# Reading the interface of a helical minibinder, edit by edit

Our target was a bacterial gamma-butyrobetaine hydroxylase-like N-terminal domain-containing protein, possibly just one domain of it.

Here is the target sequence: MFWDKLKPSTNEPKPISVDLSPTFAIQVTWDDWATSRVPAAKLRLECPCAACVDEWTGARLIDPTRISPDVRPVGMEPVGNYAVQIRWSDGHETGLYSWRQLRTYVEG

And here is the starting binder, 82 residues long: SMSLRDLRREFRRDARNYRRHARQSPRNAKYVMEDLLYYLEKAKELGGDSPEARELEREIKENLEDIYEIYEELVREHERRQ

Here is the predicted structure of the unmutated complex.
């Protein structure tokens, strides 16, 4: 079967919480007590959706000069066991941000 | 510890959005299939050979087949545009 090549979505470590800091950085705390921290504007620029990234070539489709440095999440909802959907203050809402992507923002 | 009934409730909640997310991209379809594999693994772990576990596993496998068809359709559409 095709999906025999896939791994279940329960990759460790697991997220415990997702918070917005007073400085508008998105913070994920993991069950190994590491913390991902990423400024909202940076995460918006790294949106993985089909409007922002050509999935086949990997090219960024977004013009970074068109993203306000003040962009903010206005909603965040967990999706299954693998992602969070973020709605942005600029109206963008098609991004599913995988926990794998969010783990890449762990410092040190 | 989670019960089989709790797992079924979580699965059915998440599954309401699986087709919509899978249709967004092949990458999202793969993520959805990985989530279905998680539920399949947990159903076996929590329910063993019980009739309730077997019913849930069948439902999960049906979803896997549905999402795979969406994935293949997306790939075929990309290939047509080559």
């Amino acid at each position: 079967m095709f999906w025999d090549k896939l791994k279940p979505s329960t990759n460790e470590p697991k997220p415990i919480s997702v918070d917005l800091s007073p400085t508008f950085a998105i913070q994920v705390t993991w069950d190994d007590w590491a913390t991902s921290r990423v400024p909202a504007a940076k995460l918006r620029l790294e949106c993985p959706c089909a409007a922002c990234v050509d999935e086949w070539t990997g090219a960024r489709l977004i013009d970074p000069t068109r993203i306000s440095p003040d962009v903010r999440p206005v909603g965040m909802e967990p999706v299954g066991n693998y992602a969070v959907q973020i709605r942005w203050s600029d109206g963008h809402e098609t991004g599913l941000y995988s926990w794998r992507q969010l783990r890449t923002y762990v410092e040190g | 510890s989670m019960s089989l009934r709790d797992l079924r409730r979580e699965f059915r909640r998440d599954a309401r959005n699986y087709r919509r997310h899978a249709r967004q991209s092949p990458r999202n379809a793969k993520y959805v299939m990985e989530d279905l594999l998680y539920y399949l693994e947990k159903a076996k772990e929590l329910g063993g050979d019980s009739p309730e576990a077997r019913e849930l596993e069948r439902e999960i496998k049906e979803n896997l087949e549905d999402i795979y068809e969406i994935y293949e359709e997306l790939v075929r559409e990309h290939e047509r545009r080559q």

Let me walk you around the site. The binder's second helix lay along the target's N-terminal stretch, F2 to T10, and also met target N81, Y82, S98 and R100. The beginning of that helix sat by a target loop carrying P48, E55 and W56. The first helix touched target V79, G80 and L96, and the third reached target F2, W3 and W56.

Bear in mind that every structure and outcome here came from computation, so they are plausible predictions that no measurement has checked. A script chose the edits, applying each set to the running best.

## Around the target's E55 and G80 loops

We began with P26A. The binder's proline, at the head of the second helix, rested against target E55 and W56. The result was a large predicted gain, and this candidate became the running best. Alanine kept the W56 contact and made a backbone hydrogen bond to E55. Proline has no amide hydrogen to donate, so the likely explanation was that replacing it supplied one just where the target could accept it.

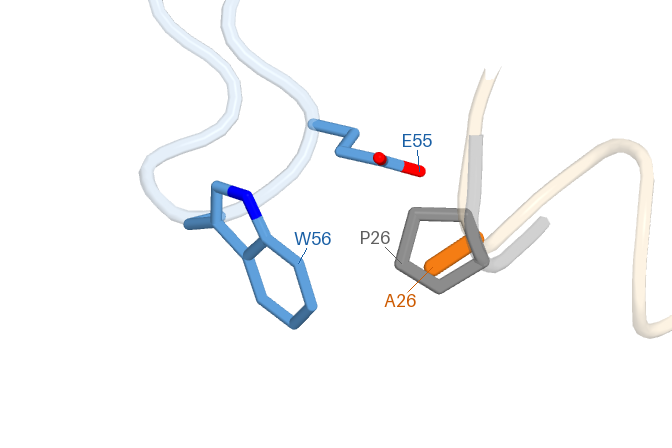
P26A beside target E55 and W56, with the old side chain in gray, the new one in orange and the target's residues in blue. Throughout, dashed lines are the polar contacts of just the one model drawn; the text counts only contacts that most of the models share.

A26Q/Y68N changed that alanine along with a third-helix tyrosine that lay against target F2 and W3. The candidate ranked lower. Glutamine kept the backbone bond and leaned on E55 and W56, while asparagine touched W3 and hydrogen-bonded to the backbone of F2. Elsewhere, binder K30 met target F2 and binder V75 met target W56, but binder D35 stopped packing against target N81. Losing an aromatic ring beside two target aromatics may have cost something, though either edit could have been responsible.

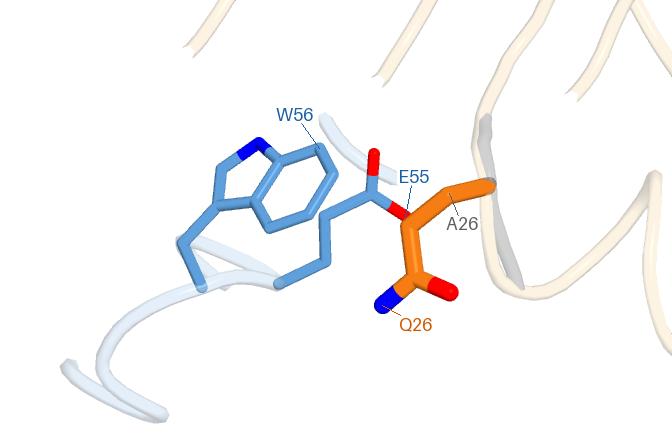
A26Q with target E55 and W56.

Next came D14E/S25A. Binder D14 sat against target G80, and S25, in a binder loop, only grazed target E55. The pair was predicted to be strongly deleterious. Yet glutamate stayed on G80 and added a hydrogen bond to its backbone, and alanine grazed E55 as before. The contacts did not explain this one.

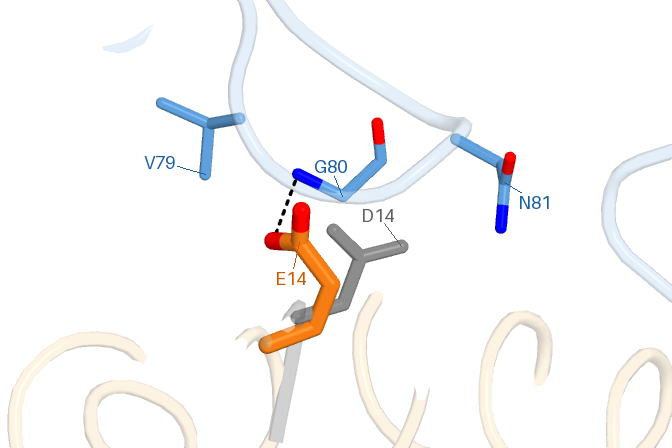
D14E near target V79, G80 and N81.

What about K30L, at a second-helix lysine that merely brushed target L6? It ranked far lower, and the binder could no longer be placed reliably on the target. Perhaps the lysine's charge mattered, but there was no trustworthy structure to judge from.

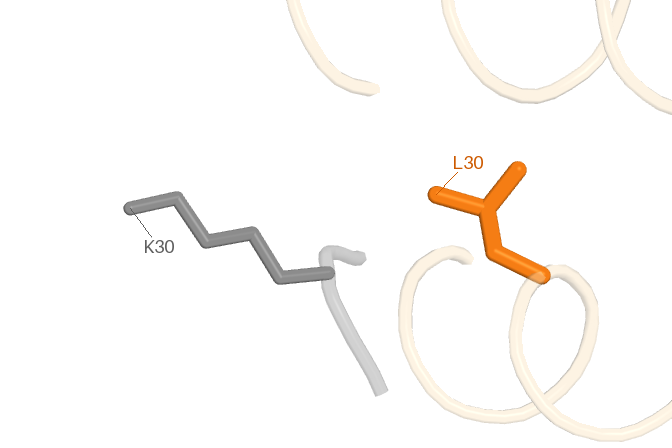
K30L laid onto the earlier design's pose, with no target residue close enough to draw.

D14T/A26N revisited the aspartate on target G80 and the alanine by target E55 and W56. A large predicted loss followed. Threonine still touched G80, and asparagine kept the backbone bond while contacting both E55 and W56, but binder Y39 lost its hydrogen bond to target N81. The backbone bond at position 26 was evidently no guarantee, although the two edits could not be separated.

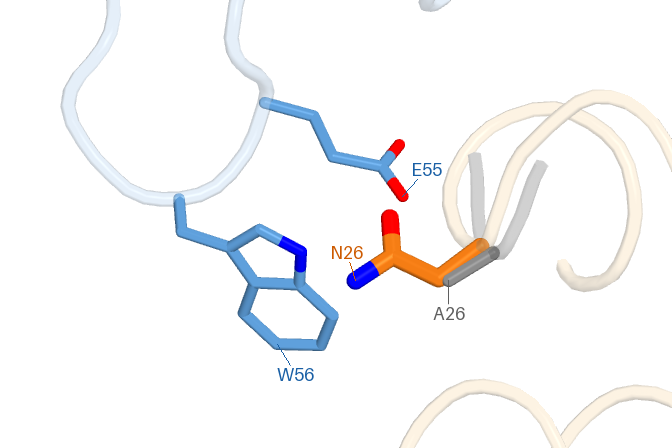
A26N with target E55 and W56.

A26P/E41A put proline back in place of the alanine bonded to target E55, and removed a glutamate at the fringe of target P8. This candidate was expected to be a much weaker binder. Proline lay against E55 and W56 without the backbone bond, and A41 found no lasting partner. That fitted our reading of P26A, though E41A may have contributed.

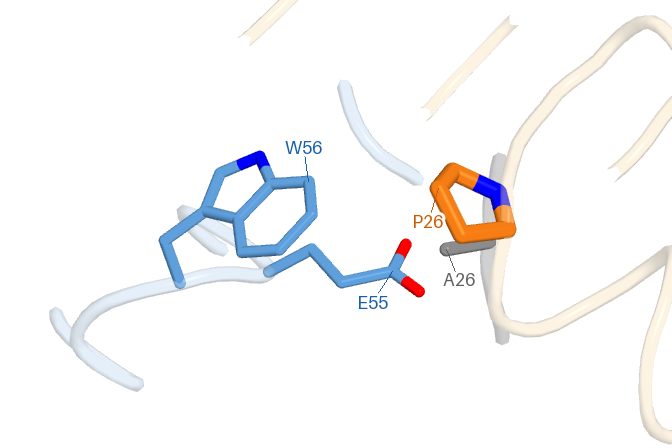
A26P with target E55 and W56.

## Target S9, N81 and the flanking surfaces

Now consider D35N. This second-helix aspartate hydrogen-bonded to target S9 and N81, including the N81 backbone, and nestled against N81 and Y82. The edit was predicted to be deleterious. Asparagine retained S9 and Y82 but let go of N81, and binder Y38 and Y39 lost that target residue too. The amide is about the same size as the acid, but swaps an acceptor oxygen for a donor group and has no charge. The network around N81 probably depended on the carboxylate.

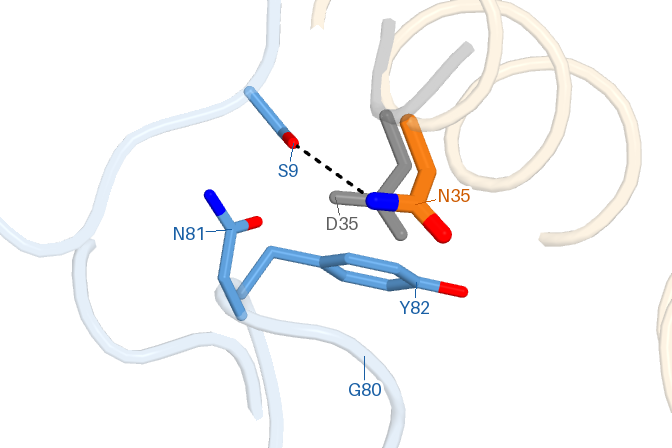
D35N among target S9, G80, N81 and Y82.

D14Y/H78V altered the aspartate on target G80 and a third-helix histidine on target W56. It ranked far below the running best, and no dependable arrangement of the complex emerged. Tyrosine might have crowded the G80 loop, or valine might have fallen short of W56, but both were guesses.

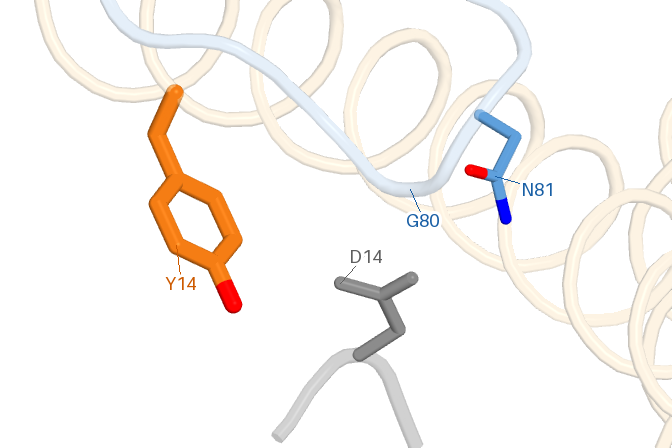
D14Y laid onto the earlier design's pose, near target G80 and N81.

In D14T/E34L, the G80 contact was edited together with a glutamate that lay along target L6, K7 and S9, paired backbone to backbone with S9, and formed a salt bridge with target R100. The predicted loss was large. Threonine stayed on G80, but leucine kept only L6. Binder M33 also came off L6, and binder D35 lost its bond to S9. Leucine cannot pair with arginine's charge, which plausibly loosened this stretch, although D14T could have shared the blame.

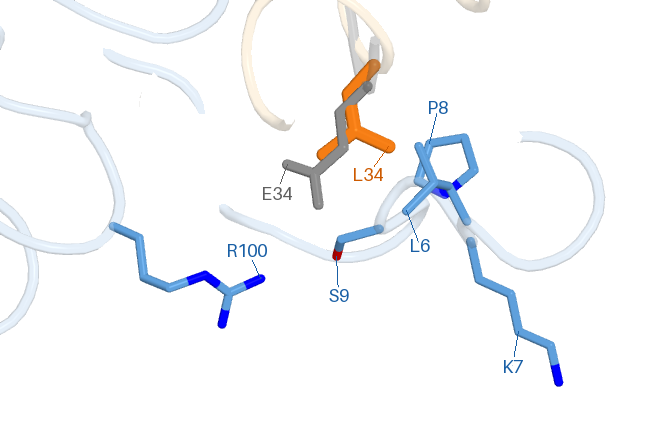
E34L with target L6, K7, P8, S9 and R100.

R27Y/Y71W replaced an arginine that touched target P48 and bonded through its backbone to E55, plus a tyrosine on target F2. The model put this candidate far lower in the ranking. Binder Y27 kept the backbone bond but lost P48, while W71 still met F2. The missing P48 contact, the lost positive charge or the bulkier indole might each have mattered.

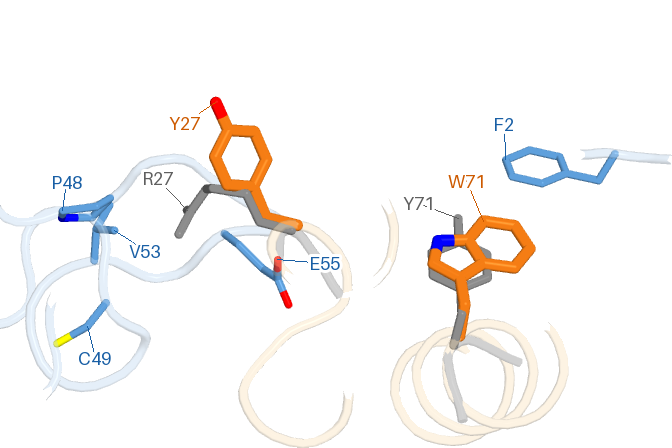
R27Y and Y71W with target F2, P48, C49, V53 and E55.

H21Q/E65G involved a first-helix histidine on target V79 and L96, and a third-helix glutamate on target W3. It was expected to be a weaker binder. Glutamine held only V79, and glycine hardly reached W3. Both edits thinned the packing on hydrophobic target residues, and glycine also tends to destabilize helices, so either was a reasonable suspect.

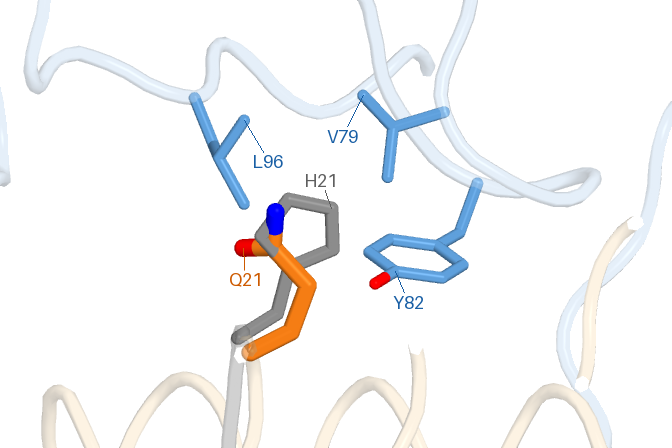
H21Q near target V79, Y82 and L96.

Then there was Y38K, at a tyrosine resting on target N81. This edit was predicted to be highly deleterious. Lysine found a salt bridge with target E12, binder Y31 reached target R100, and binder K61 reached target W3. But binder E34 and D35 both lost their hydrogen bonds to target S9, and E34 its packing there as well. The new charge pair was apparently poor compensation for that hold on S9.

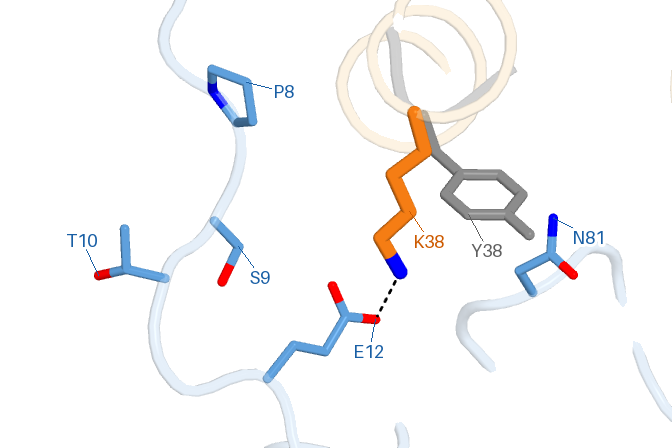
Y38K with target P8, S9, T10, E12 and N81.

## Target W56, Y82 and L96

H78M changed the histidine on target W56 by itself, and ranked far lower. Methionine contacted both E55 and W56, and binder E79 and Q82 joined it on W56, while binder A26 lost that tryptophan. I would infer that the rearrangement displaced a more useful contact. Notice that adding contacts did not mean improving the design.

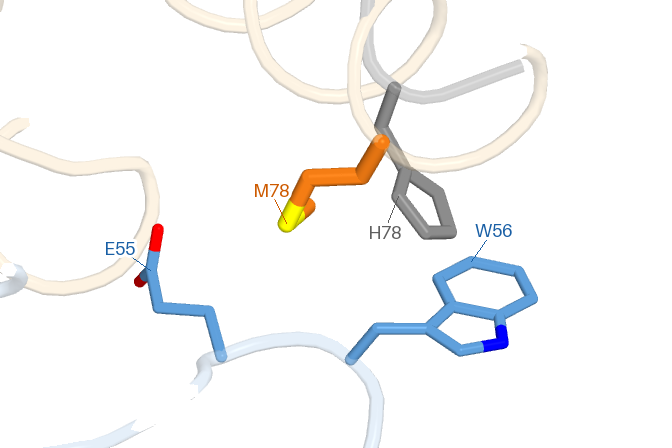
H78M with target E55 and W56.

H21N/V32P took the histidine on target V79 and L96, and a valine that skimmed target Y82. The outcome was a large predicted loss. Asparagine kept only L96, proline settled against Y82, and binder Y38 and Y39 both parted from target N81. A proline inside the second helix could well have distorted it, though the reduced packing at position 21 might also have counted.

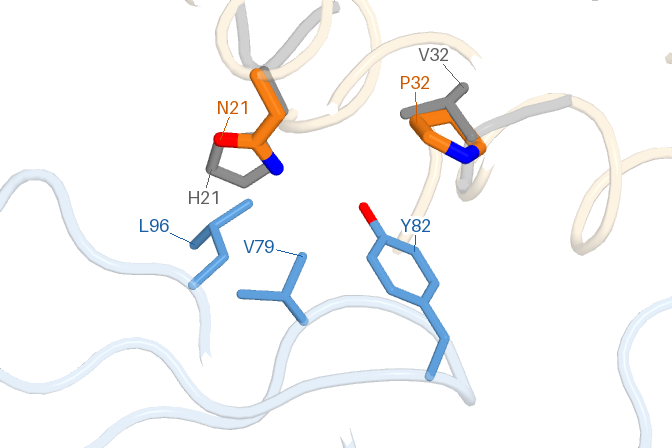
H21N and V32P with target V79, Y82 and L96.

Y31L/L40R exchanged a tyrosine lying on target Y82 and S98, and a leucine with no consistent target partner. The pair was predicted to be beneficial and joined P26A in the running best. Binder L31 stayed against Y82, and R40 formed a salt bridge with target D4. A smaller hydrophobic side chain may have sufficed at 31 while the arginine added favorable charge, but neither was tested alone.

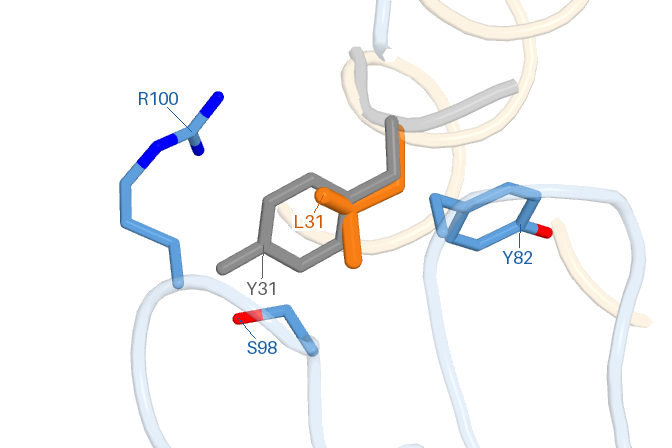
Y31L with target Y82, S98 and R100.

On that background, N28F/E34D edited an asparagine at the edge of target L96, and the glutamate engaging target L6, K7, S9 and R100. The candidate was expected to be a far weaker binder. Phenylalanine packed against target P48, C49 and L96, but D34 had no stable contact left, and binder M33 lost L6. Binder R27 traded its P48 packing and a bond to the L96 backbone for a bond to the P48 backbone. Aspartate has glutamate's charge with one less methylene, so insufficient reach was a likely problem, though the bulky ring was not cleared.

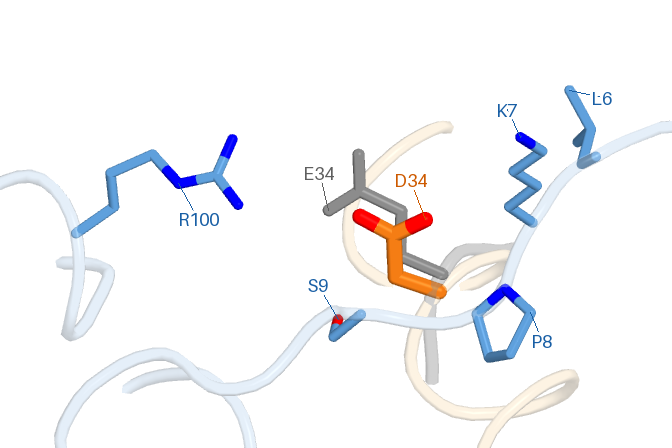
E34D with target L6, K7, P8, S9 and R100.

Q24K/N28L changed a first-helix glutamine that lightly brushed target A50 and T94, and the same asparagine beside target L96. It ranked higher and became the running best. Lysine only grazed A50, whereas leucine packed against L96. That hydrophobic pairing was the more visible explanation, but a contribution from the lysine could not be excluded.

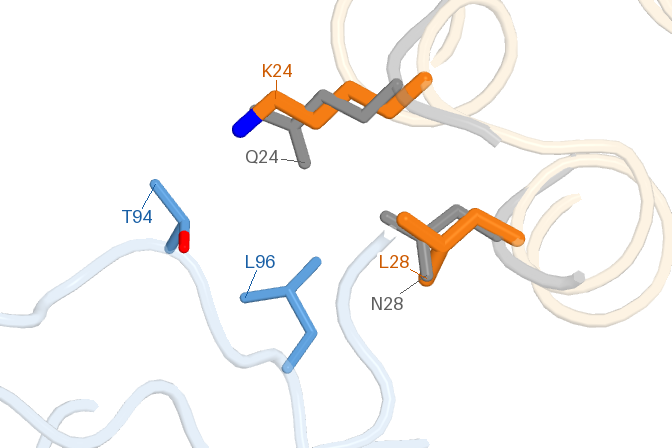
N28L and Q24K with target T94 and L96.

## The whole interface

That candidate was the best overall. It carried Q24K/P26A/N28L/Y31L/L40R and ranked far above the starting design, with a confidently predicted interface.

Here is its sequence: SMSLRDLRREFRRDARNYRRHARKSARLAKLVMEDLLYYREKAKELGGDSPEARELEREIKENLEDIYEIYEELVREHERRQ

In this complex, binder L31 touched both target Y82 and S98, and binder H21 packed on target L96 alone. The salt bridge from binder R40 to target D4 was not among the final contacts, so I would not lean on it.

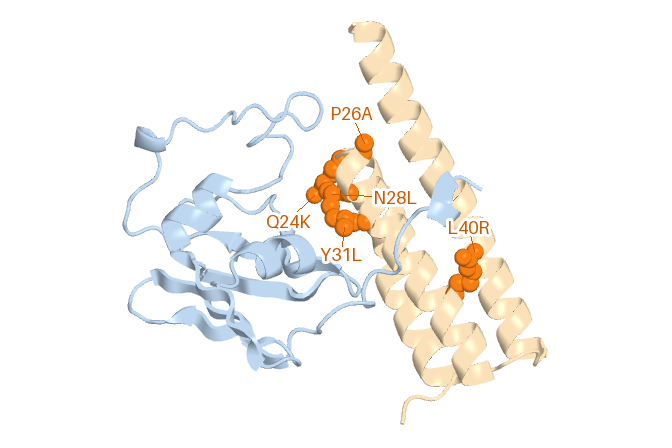
The whole final complex, with the target in pale blue, the binder in pale orange and the side chains that differ from the start as orange spheres.

So what did this target want? The predictions favored a second helix anchored by two acids: glutamate at binder position 34, long enough to reach target R100 while lying along S9, and aspartate at 35, bonding to target S9 and N81, with binder Y38 and Y39 supporting the hold on N81. At position 26 they favored alanine, small and with its backbone free to bond to target E55. That was the only gain traced to a single edit.

Around those polar anchors, the favored design used leucines at 28 and 31 against target L96 and Y82. It kept binder M33, L37, L64, Y68 and Y71 over the target's hydrophobic F2, W3 and L6, and retained binder D14, H21, R27, K30 and H78, though several of these were edited only in pairs or never at all.

The predictions argued against proline at 26, leucine at 30, asparagine at 35, lysine at 38 and methionine at 78. Less directly, they discouraged proline at 32 and a shorter or uncharged residue at 34. Above all, they disfavored new contacts that came at the expense of the network around target S9 and N81.